# Antibody substitutions against a Flavobacteriales plasmid stabilization system protein

Target sequence: MIYNLIIRDKAVFEIEDAFEFYESKTKGLGSRFLKIVHLYLYKIRKNPGYFPLKKDKIREAYIRKFPFIILYEIFNNTIVVYAVFHTSRDPQKK

Starting antibody Fv: VH: QITLKESGPTLVKPTQTLTLTCTFSGFSLSTDGQQVSWIRQPPGKALEWLASIVSSKRKNYNPSLKSRLTVTKDTSKNQVVLTMTNMDPVDTATYYCARSENFNLSYWGQGTLVTVSS VL: DIQMTQSPSSLSTSVGDRVTITCRASQDIYIWLAWYQQKPGKAPKLLIYDATNFESGVASRFSGSGSGTDFTFTISSLQPEDVATYFCQQRFIFFPTFGQGTKLEIK

This is the structural model for those sequences.
Amino acid sequence: MIYNLIIRDKAVFEIEDAFEFYESKTKGLGSRFLKIVHLYLYKIRKNPGYFPLKKDKIREAYIRKFPFIILYEIFNNTIVVYAVFHTSRDPQKK
Amino acid sequence: QITLKESGPTLVKPTQTLTLTCTFSGFSLSTDGQQVSWIRQPPGKALEWLASIVSSKRKNYNPSLKSRLTVTKDTSKNQVVLTMTNMDPVDTATYYCARSENFNLSYWGQGTLVTVSS
Amino acid sequence: DIQMTQSPSSLSTSVGDRVTITCRASQDIYIWLAWYQQKPGKAPKLLIYDATNFESGVASRFSGSGSGTDFTFTISSLQPEDVATYFCQQRFIFFPTFGQGTKLEIK
């Protein structure tokens, strides 16, 4: 059974803002960032328990090649992605 | 049961502004991950995405049309409104609103044909 | 922008035949591709998402495959009710783009 994946608005905006930032630095770099984010979302959807728990039921997936973290939680057959943020950002916004 | 329905004029003259309303039910834009998109299809041609709006008022526009488009929402009426300025005969198309779930366009309105001619 | 190119643009075949439609992306979109069915005068209907996954209520004769830049949509045994235009859509970036469509008819 494939889990439903819901990405919170904040996380969607964080992905979009990161895409625009990287694309502004080098043509195609934003697309490479998106490809890796999509790969990790696919991994999370396929095996949601794979990435380690950070606090309570919140899980962290560290993205290779880019300094970003995906925060998510598993509810029954649904995965909720709370944030996709740069590792240098204020931790309280996780 | 999720439904969406487009409403607005079916005939618009060149240079006029088109205003279309999408009225939906069975979901709320206050729920994260939900968005309403506007897509058009010229007769016999490919679909073209125009704009999207999400629960947080974040709006995205097709870059090639951005200067002509405005999308807004009225959460109390379950409505999303598209405004497109300076209409031209090449803008003749069926206009759809659709709800996205997990980035897929899962639910579509029936569409409304808008003809732009003198 | 990511351009989606479908092949063929139209196809006429017989009930019971296997139908194959291809979609090519102008850059690597991994698996983030959807297939839609659009019957004349009707809104599109999502059939396949994430290249291979069935939308709820979709008949088992429909399937999708592929990844990267080359994707295939298949109807294993064509039925009369499958007369429609079929098209792909990428959602790799947040600015979706669509293939031009393949019009499917029965001889």
């Amino acid at each position: 059974m494939i889990y439903n994946l819901i990405i919170r608005d904040k996380a969607v905006f964080e992905i979009e803002d990161a895409f625009e930032f990287y694309e502004s630095k080098t043509k195609g770099l934003g697309s490479r960032f998106l490809k890796i984010v999509h790969l990790y979302l696919y991994k999370i959807r396929k095996n949601p328990g794979y990435f380690p728990l950070k606090k309570d039921k919140i899980r962290e997936a560290y993205i290779r090649k880019f300094p970003f973290i995906i925060l998510y939680e598993i509810f029954n057959n649904t995965i909720v992605v709370y944030a996709v943020f740069h590792t240098s950002r204020d931790p309280q916004k996780k | 049961q999720i439904t969406l329905k487009e409403s607005g004029p079916t005939l618009v003259k060149p240079t006029q502004t088109l205003t279309l309303t999408c009225t939906f039910s069975g979901f709320s834009l206050s729920t994260d991950g939900q968005q309403v998109s506007w897509i058009r299809q010229p007769p016999g041609k490919a679909l073209e995405w125009l704009a999207s709006i999400v629960s947080s008022k974040r709006k995205n526009y097709n870059p090639s049309l951005k200067s002509r488009l405005t999308v807004t929402k009225d959460t109390s009426k379950n409505q999303v409104v598209l405004t497109m300025t300076n209409m031209d005969p090449v803008d003749t198309a069926t206009y759809y609103c659709a709800r996205s779930e997990n980035f897929n366009l899962s639910y579509w309105g029936q569409g409304t044909l808008v003809t732009v001619s003198s | 922008d990511i351009q989606m190119t479908q092949s063929p643009s139209s196809l006429s075949t017989s009930v019971g035949d296997r139908v194959t439609i291809t979609c090519r992306a102008s850059q690597d979109i991994y698996i983030w591709l959807a297939w839609y069915q659009q019957k004349p005068g009707k809104a599109p209907k999502l059939l396949i998402y994430d290249a291979t996954n069935f939308e709820s209520g979709v008949a088992s004769r429909f399937s999708g495959s592929g990844s990267g830049t080359d994707f295939t949509f298949t109807i294993s045994s064509l039925q009369p009710e499958d007369v429609a235009t079929y098209f792909c859509q990428q959602r790799f970036i947040f600015f979706p783009t669509f293939g031009q469509g393949t019009k499917l008819e029965i001889k």

The target site spans a strand (N4 to I7), adjoining R8, an acidic helical stretch around F13 (D9 to E20), and another helical stretch from L34 to R45. Antibody residues are marked VH or VL and numbered sequentially along each chain. Every structure and every gain, loss or tie here is computed rather than measured. Each variant is built on and compared with the running best, initially the starting antibody.

## VH R to F at position 58, VL D to W at position 50

Is this variant likely to gain or lose affinity?

Prediction: Likely to lose it. VH R58 forms salt bridges with target E16 and D17, and VL D50 with target R45. Aromatic replacements cannot supply those charges, but the variant's placement is too uncertain to confirm this explanation.

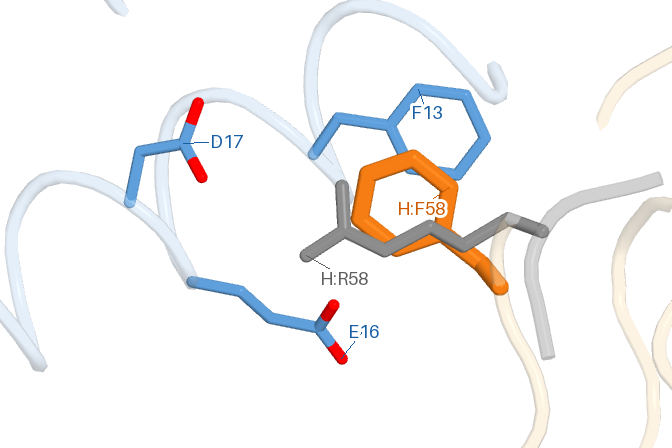
VH position 58 changes from R (gray) to F (orange) beside target F13, E16 and D17 (blue). These views use one predicted model apiece and draw its polar contacts as dashes; a bond that most other predictions lack is treated as absent in the text.

## VH D to S at position 32, VL I to G at position 93

Should I worry about this pair?

Prediction: Yes, binding is expected to worsen greatly. VH D32 lies near like-charged target D9, while VL I93 has no consistent contact. The variant cannot be placed reliably, leaving the loss unexplained.

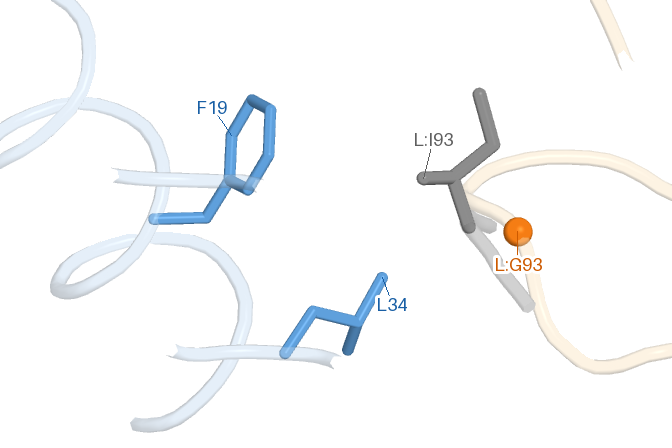
VL I to G at position 93, with target F19 and L34.

## VH S to T at position 56

Can I order this without losing binding?

Prediction: Yes, binding should hold steady. Serine has no regular partner, while threonine, a methyl group larger, rests against target F13 without evident benefit. It is not kept.

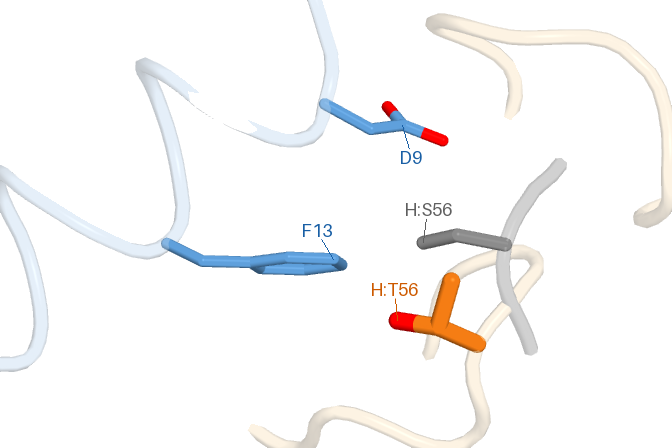
VH S to T at position 56, with target D9 and F13.

## VH V to F at position 54, VL D to E at position 28

How does this pair affect recognition?

Prediction: Recognition should improve. VH F54 retains valine's contact with target F13 but not D9. VL E28 loses aspartate's faint touch on target K35, and VH F103 leaves target I7. These contacts do not explain the gain. Both substitutions carry forward.

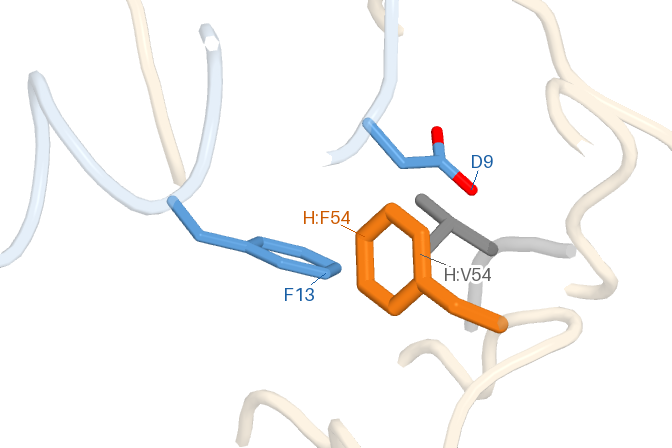
VH V to F at position 54, with target D9 and F13.

## VH R to M at position 58, VL I to W at position 31

Is affinity likely to rise or fall?

Prediction: Probably neither. VH M58 still meets target F13 but forfeits arginine's salt bridges. VL W31 extends isoleucine's packing on target Y42 and R45 to L5 and L41, while VL D50 loses its salt bridge. Gains may offset losses, and neither substitution is kept.

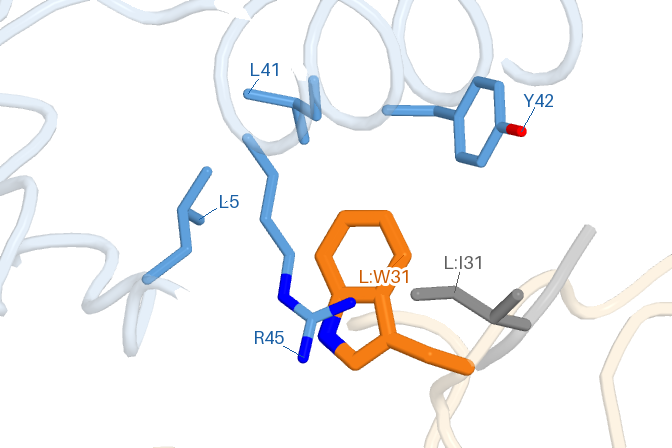
VL I to W at position 31, with target L5, L41, Y42 and R45.

## VL Y to D at position 30

Might this wreck binding?

Prediction: Yes, a large loss is predicted. Tyrosine covers target H38, L39 and Y42, whereas aspartate pairs with R45. VL I31 and VL W32 also lose target Y42. A salt bridge apparently cannot replace this broad packing.

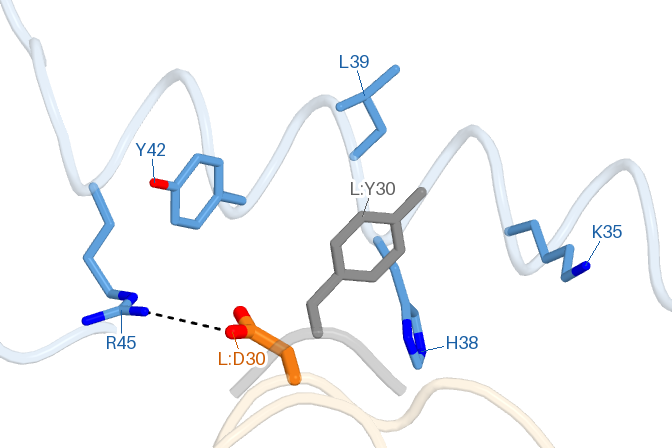
VL Y to D at position 30, with target K35, H38, L39, Y42 and R45.

## VH Q to R at position 35

Is this substitution safe to order?

Prediction: Yes, binding should improve. Glutamine makes no lasting contact, while the longer, positive arginine reaches target D9, a salt bridge that plausibly explains the gain. VH R35 joins the running best.

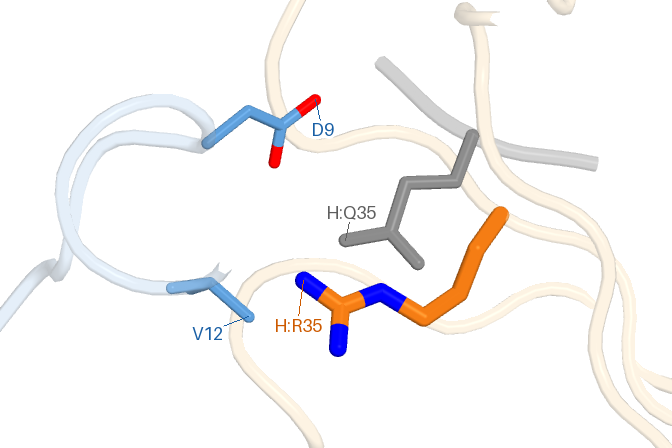
VH Q to R at position 35, with target D9 and V12.

## VH F to M at position 103, VL D to L at position 50

What happens to recognition?

Prediction: It is expected to suffer badly. VH M103 keeps phenylalanine's contact with target V12 but loses I7. VL L50 trades the salt bridge to target R45 for packing against L5. The antibody also shifts, and neither substitution can be blamed alone.

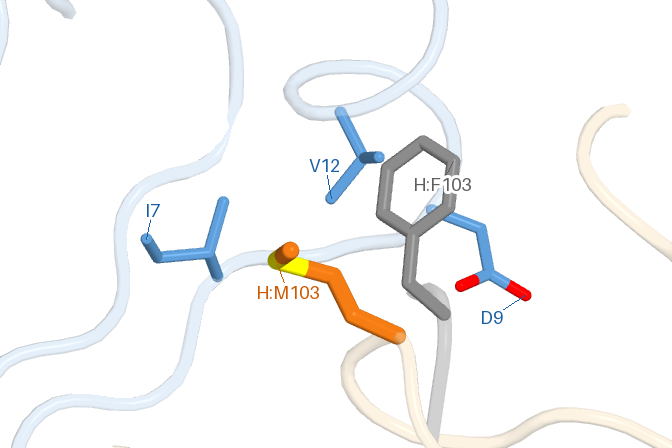
VH F to M at position 103, with target I7, D9 and V12, the old binder overlaid on the new pose.

## VH D to S at position 32

Does this variant gain or lose affinity?

Prediction: It likely loses affinity. Despite the nearby like charge, aspartate now hydrogen-bonds to the backbone of target D9 and pairs with target R8. Serine only grazes D9, suggesting those attractions outweigh the repulsion.

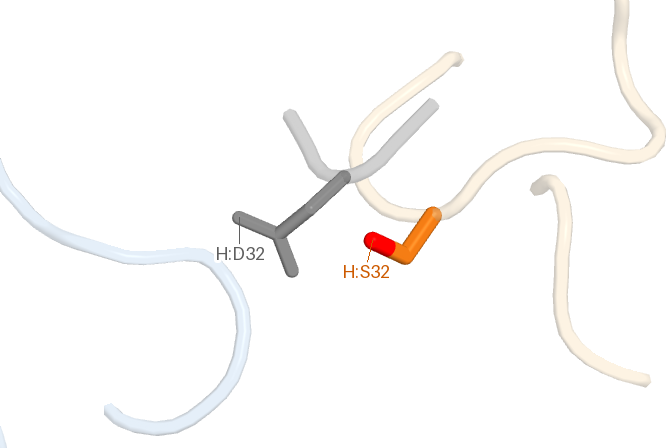
VH D to S at position 32, the old binder overlaid on the new pose, with no target residue near enough to draw.

## VH N to T at position 60, VL F to L at position 95

Should I fear for binding here?

Prediction: No, it should strengthen. VH T60 packs against target E16 where asparagine made a hydrogen bond, and VL L95 preserves contact with target F19. Elsewhere, VH R35 gains a hydrogen bond to target I7's backbone and VL I93 reaches target V12, so the overall fit may improve. Both substitutions carry forward.

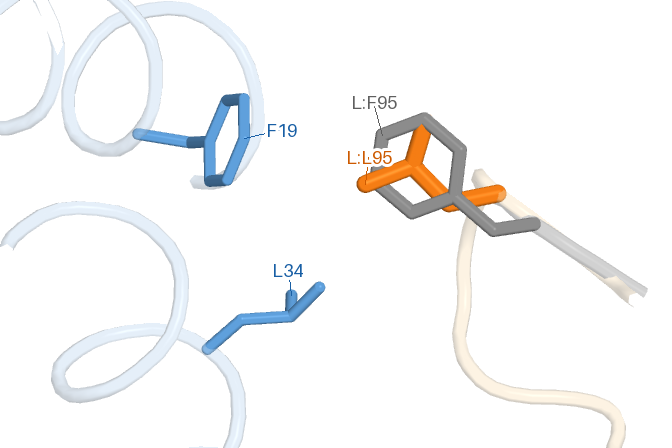
VL F to L at position 95, with target F19 and L34.

## VH R to M at position 58, VH N to L at position 102

Can I order this pair without concern?

Prediction: No, binding likely drops sharply. VH M58 retains target F13 without the salt bridges. VH L102 replaces backbone hydrogen bonds to target L5 and I7 with packing, and VH R35 loses target I7 and D9. The combined polar losses probably matter.

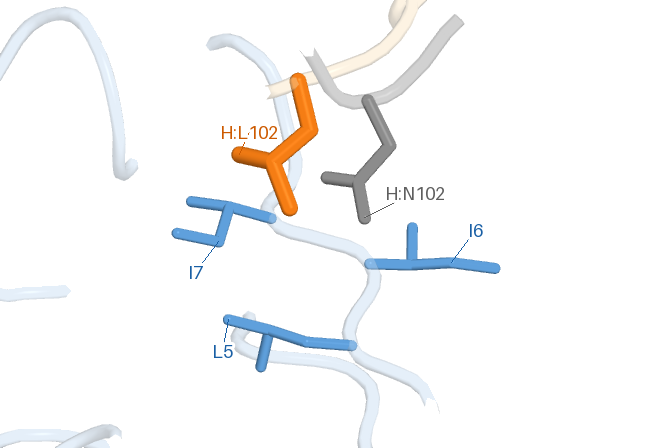
VH N to L at position 102, with target L5, I6 and I7.

## VH D to A at position 32, VH R to G at position 58

How well does this variant recognise the target?

Prediction: Modelled recognition is much poorer. VH A32 gives up target R8 and D9, while VH G58 loses target E16 and D17 and scarcely reaches F13. Removing complementary charges from both loops is a plausible cause.

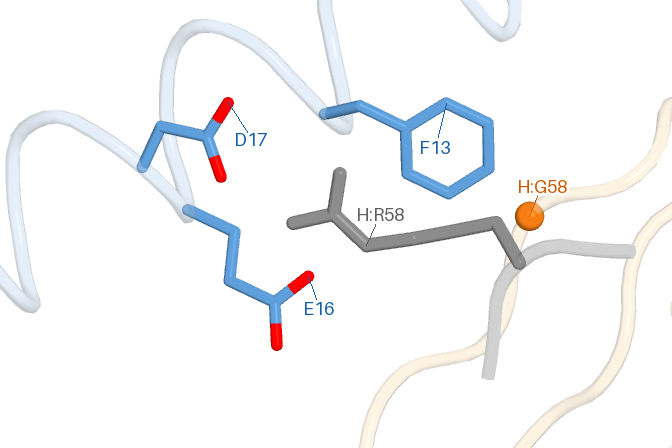
VH R to G at position 58, with target F13, E16 and D17.

## VL Y to F at position 30, VL W to D at position 32

Which way is affinity likely to move?

Prediction: It probably holds. VL F30 still covers target H38, L39 and Y42 but loses K35. VL D32 sheds tryptophan's packing on target L5, L41 and Y42, keeps H38, and gains a possibly compensating salt bridge to R45. The running best stands.

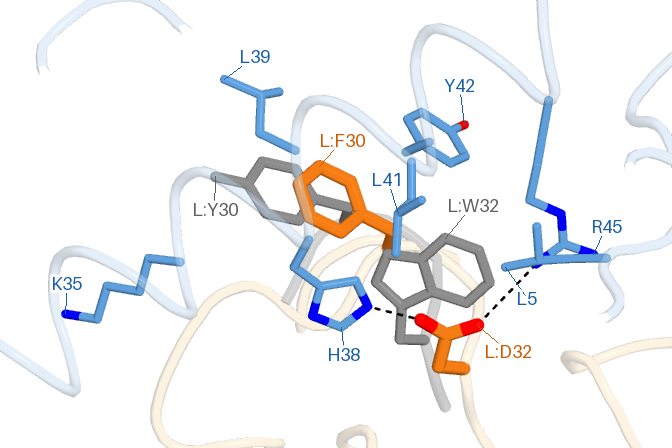
VL Y to F at position 30 and W to D at position 32, with target L5, K35, H38, L39, L41, Y42 and R45.

## VH R to L at position 58

Should this substitution worry me?

Prediction: Yes, binding is predicted to worsen. Leucine keeps target F13 and adds V12, but cannot pair with E16 or D17. That packing seems insufficient to replace the charge.

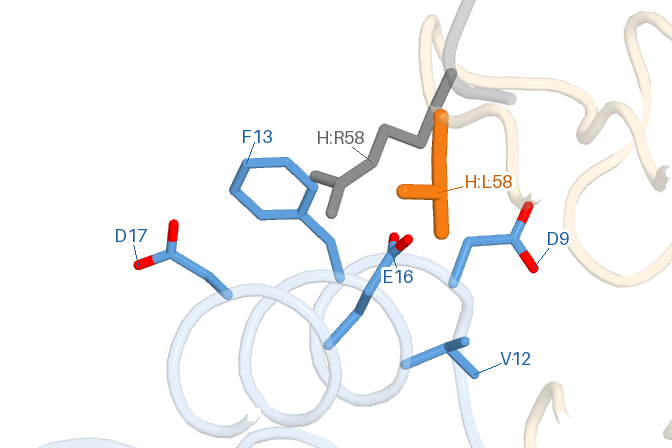
VH R to L at position 58, with target D9, V12, F13, E16 and D17.

## VH R to G at position 58, VL W to V at position 32

Can I order these and keep binding?

Prediction: No, binding likely falls steeply. VH G58 lacks arginine's salt bridges. VL V32 merely brushes target R45, where tryptophan lay against L5, H38, L41 and Y42. Both helical patches thus lose contacts.

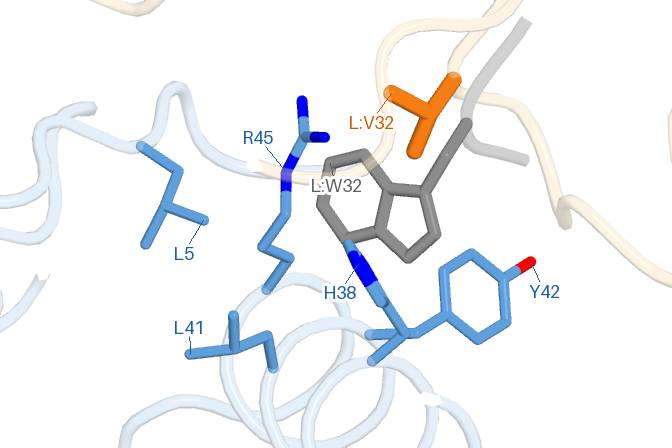
VL W to V at position 32, with target L5, H38, L41, Y42 and R45.

## VH N to M at position 102

What does this do to recognition?

Prediction: Recognition likely suffers. Methionine rests against target I6 and I7 but loses asparagine's hydrogen bonds to the L5 and I7 backbone. This strand appears to prefer a polar partner.

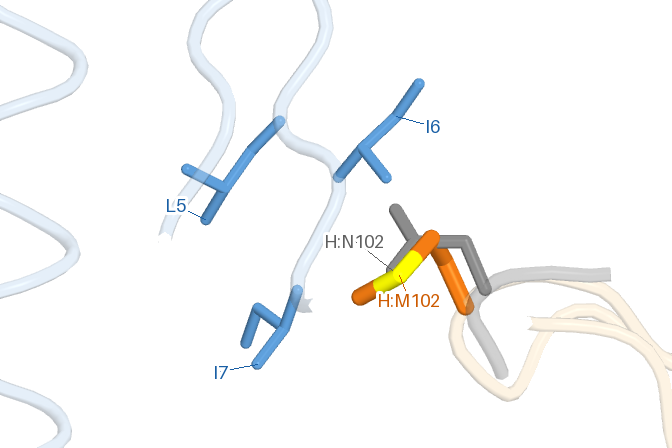
VH N to M at position 102, with target L5, I6 and I7.

## VH R to G at position 58

Is affinity likely to increase or decrease?

Prediction: Likely to decrease. Glycine loses the salt bridges to target E16 and D17 and most contact with F13. The pairings with VH A32 or VL V32 fare worse still, suggesting each adds its own cost.

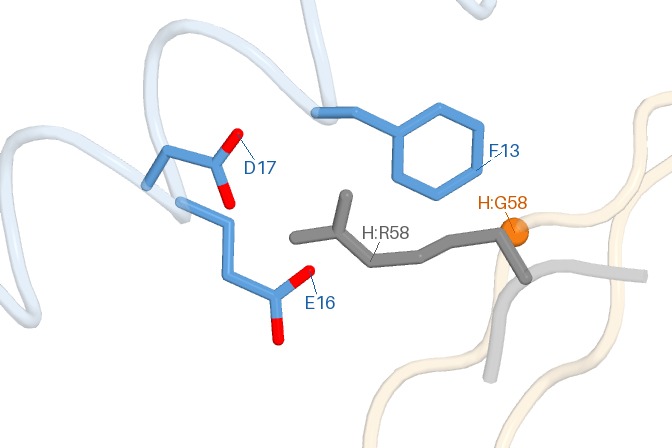
VH R to G at position 58, with target F13, E16 and D17.

## What this target wants from a binder

The overall best combines VH R35, F54 and T60 with VL E28 and L95, and is predicted to bind far better than the start.

Its sequence: VH: QITLKESGPTLVKPTQTLTLTCTFSGFSLSTDGQRVSWIRQPPGKALEWLASIFSSKRKTYNPSLKSRLTVTKDTSKNQVVLTMTNMDPVDTATYYCARSENFNLSYWGQGTLVTVSS VL: DIQMTQSPSSLSTSVGDRVTITCRASQEIYIWLAWYQQKPGKAPKLLIYDATNFESGVASRFSGSGSGTDFTFTISSLQPEDVATYFCQQRFIFLPTFGQGTKLEIK

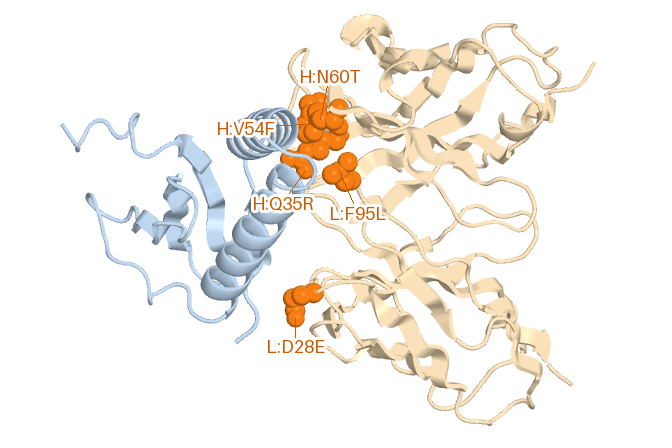
The final complex, with the target pale blue, the binder pale orange and side chains differing from the start as orange spheres.

The predictions favor complementary charges: VH R35 for target D9, VH D32 for target R8, and VH R58 for target E16 and D17. They also favor an amide at VH 102 for the target strand's backbone and an aromatic ring at VL 30 against target H38, L39 and Y42. VH F103 and VL W32 add packing, and VL D50 pairs with target R45, though none is changed alone.

The predictions argue against aspartate at VL 30, small neutral residues at VH 32 or VL 32, and hydrophobic replacements at VH 102. Removing VH R58 breaks even only alongside VL W31, whose broader packing may compensate.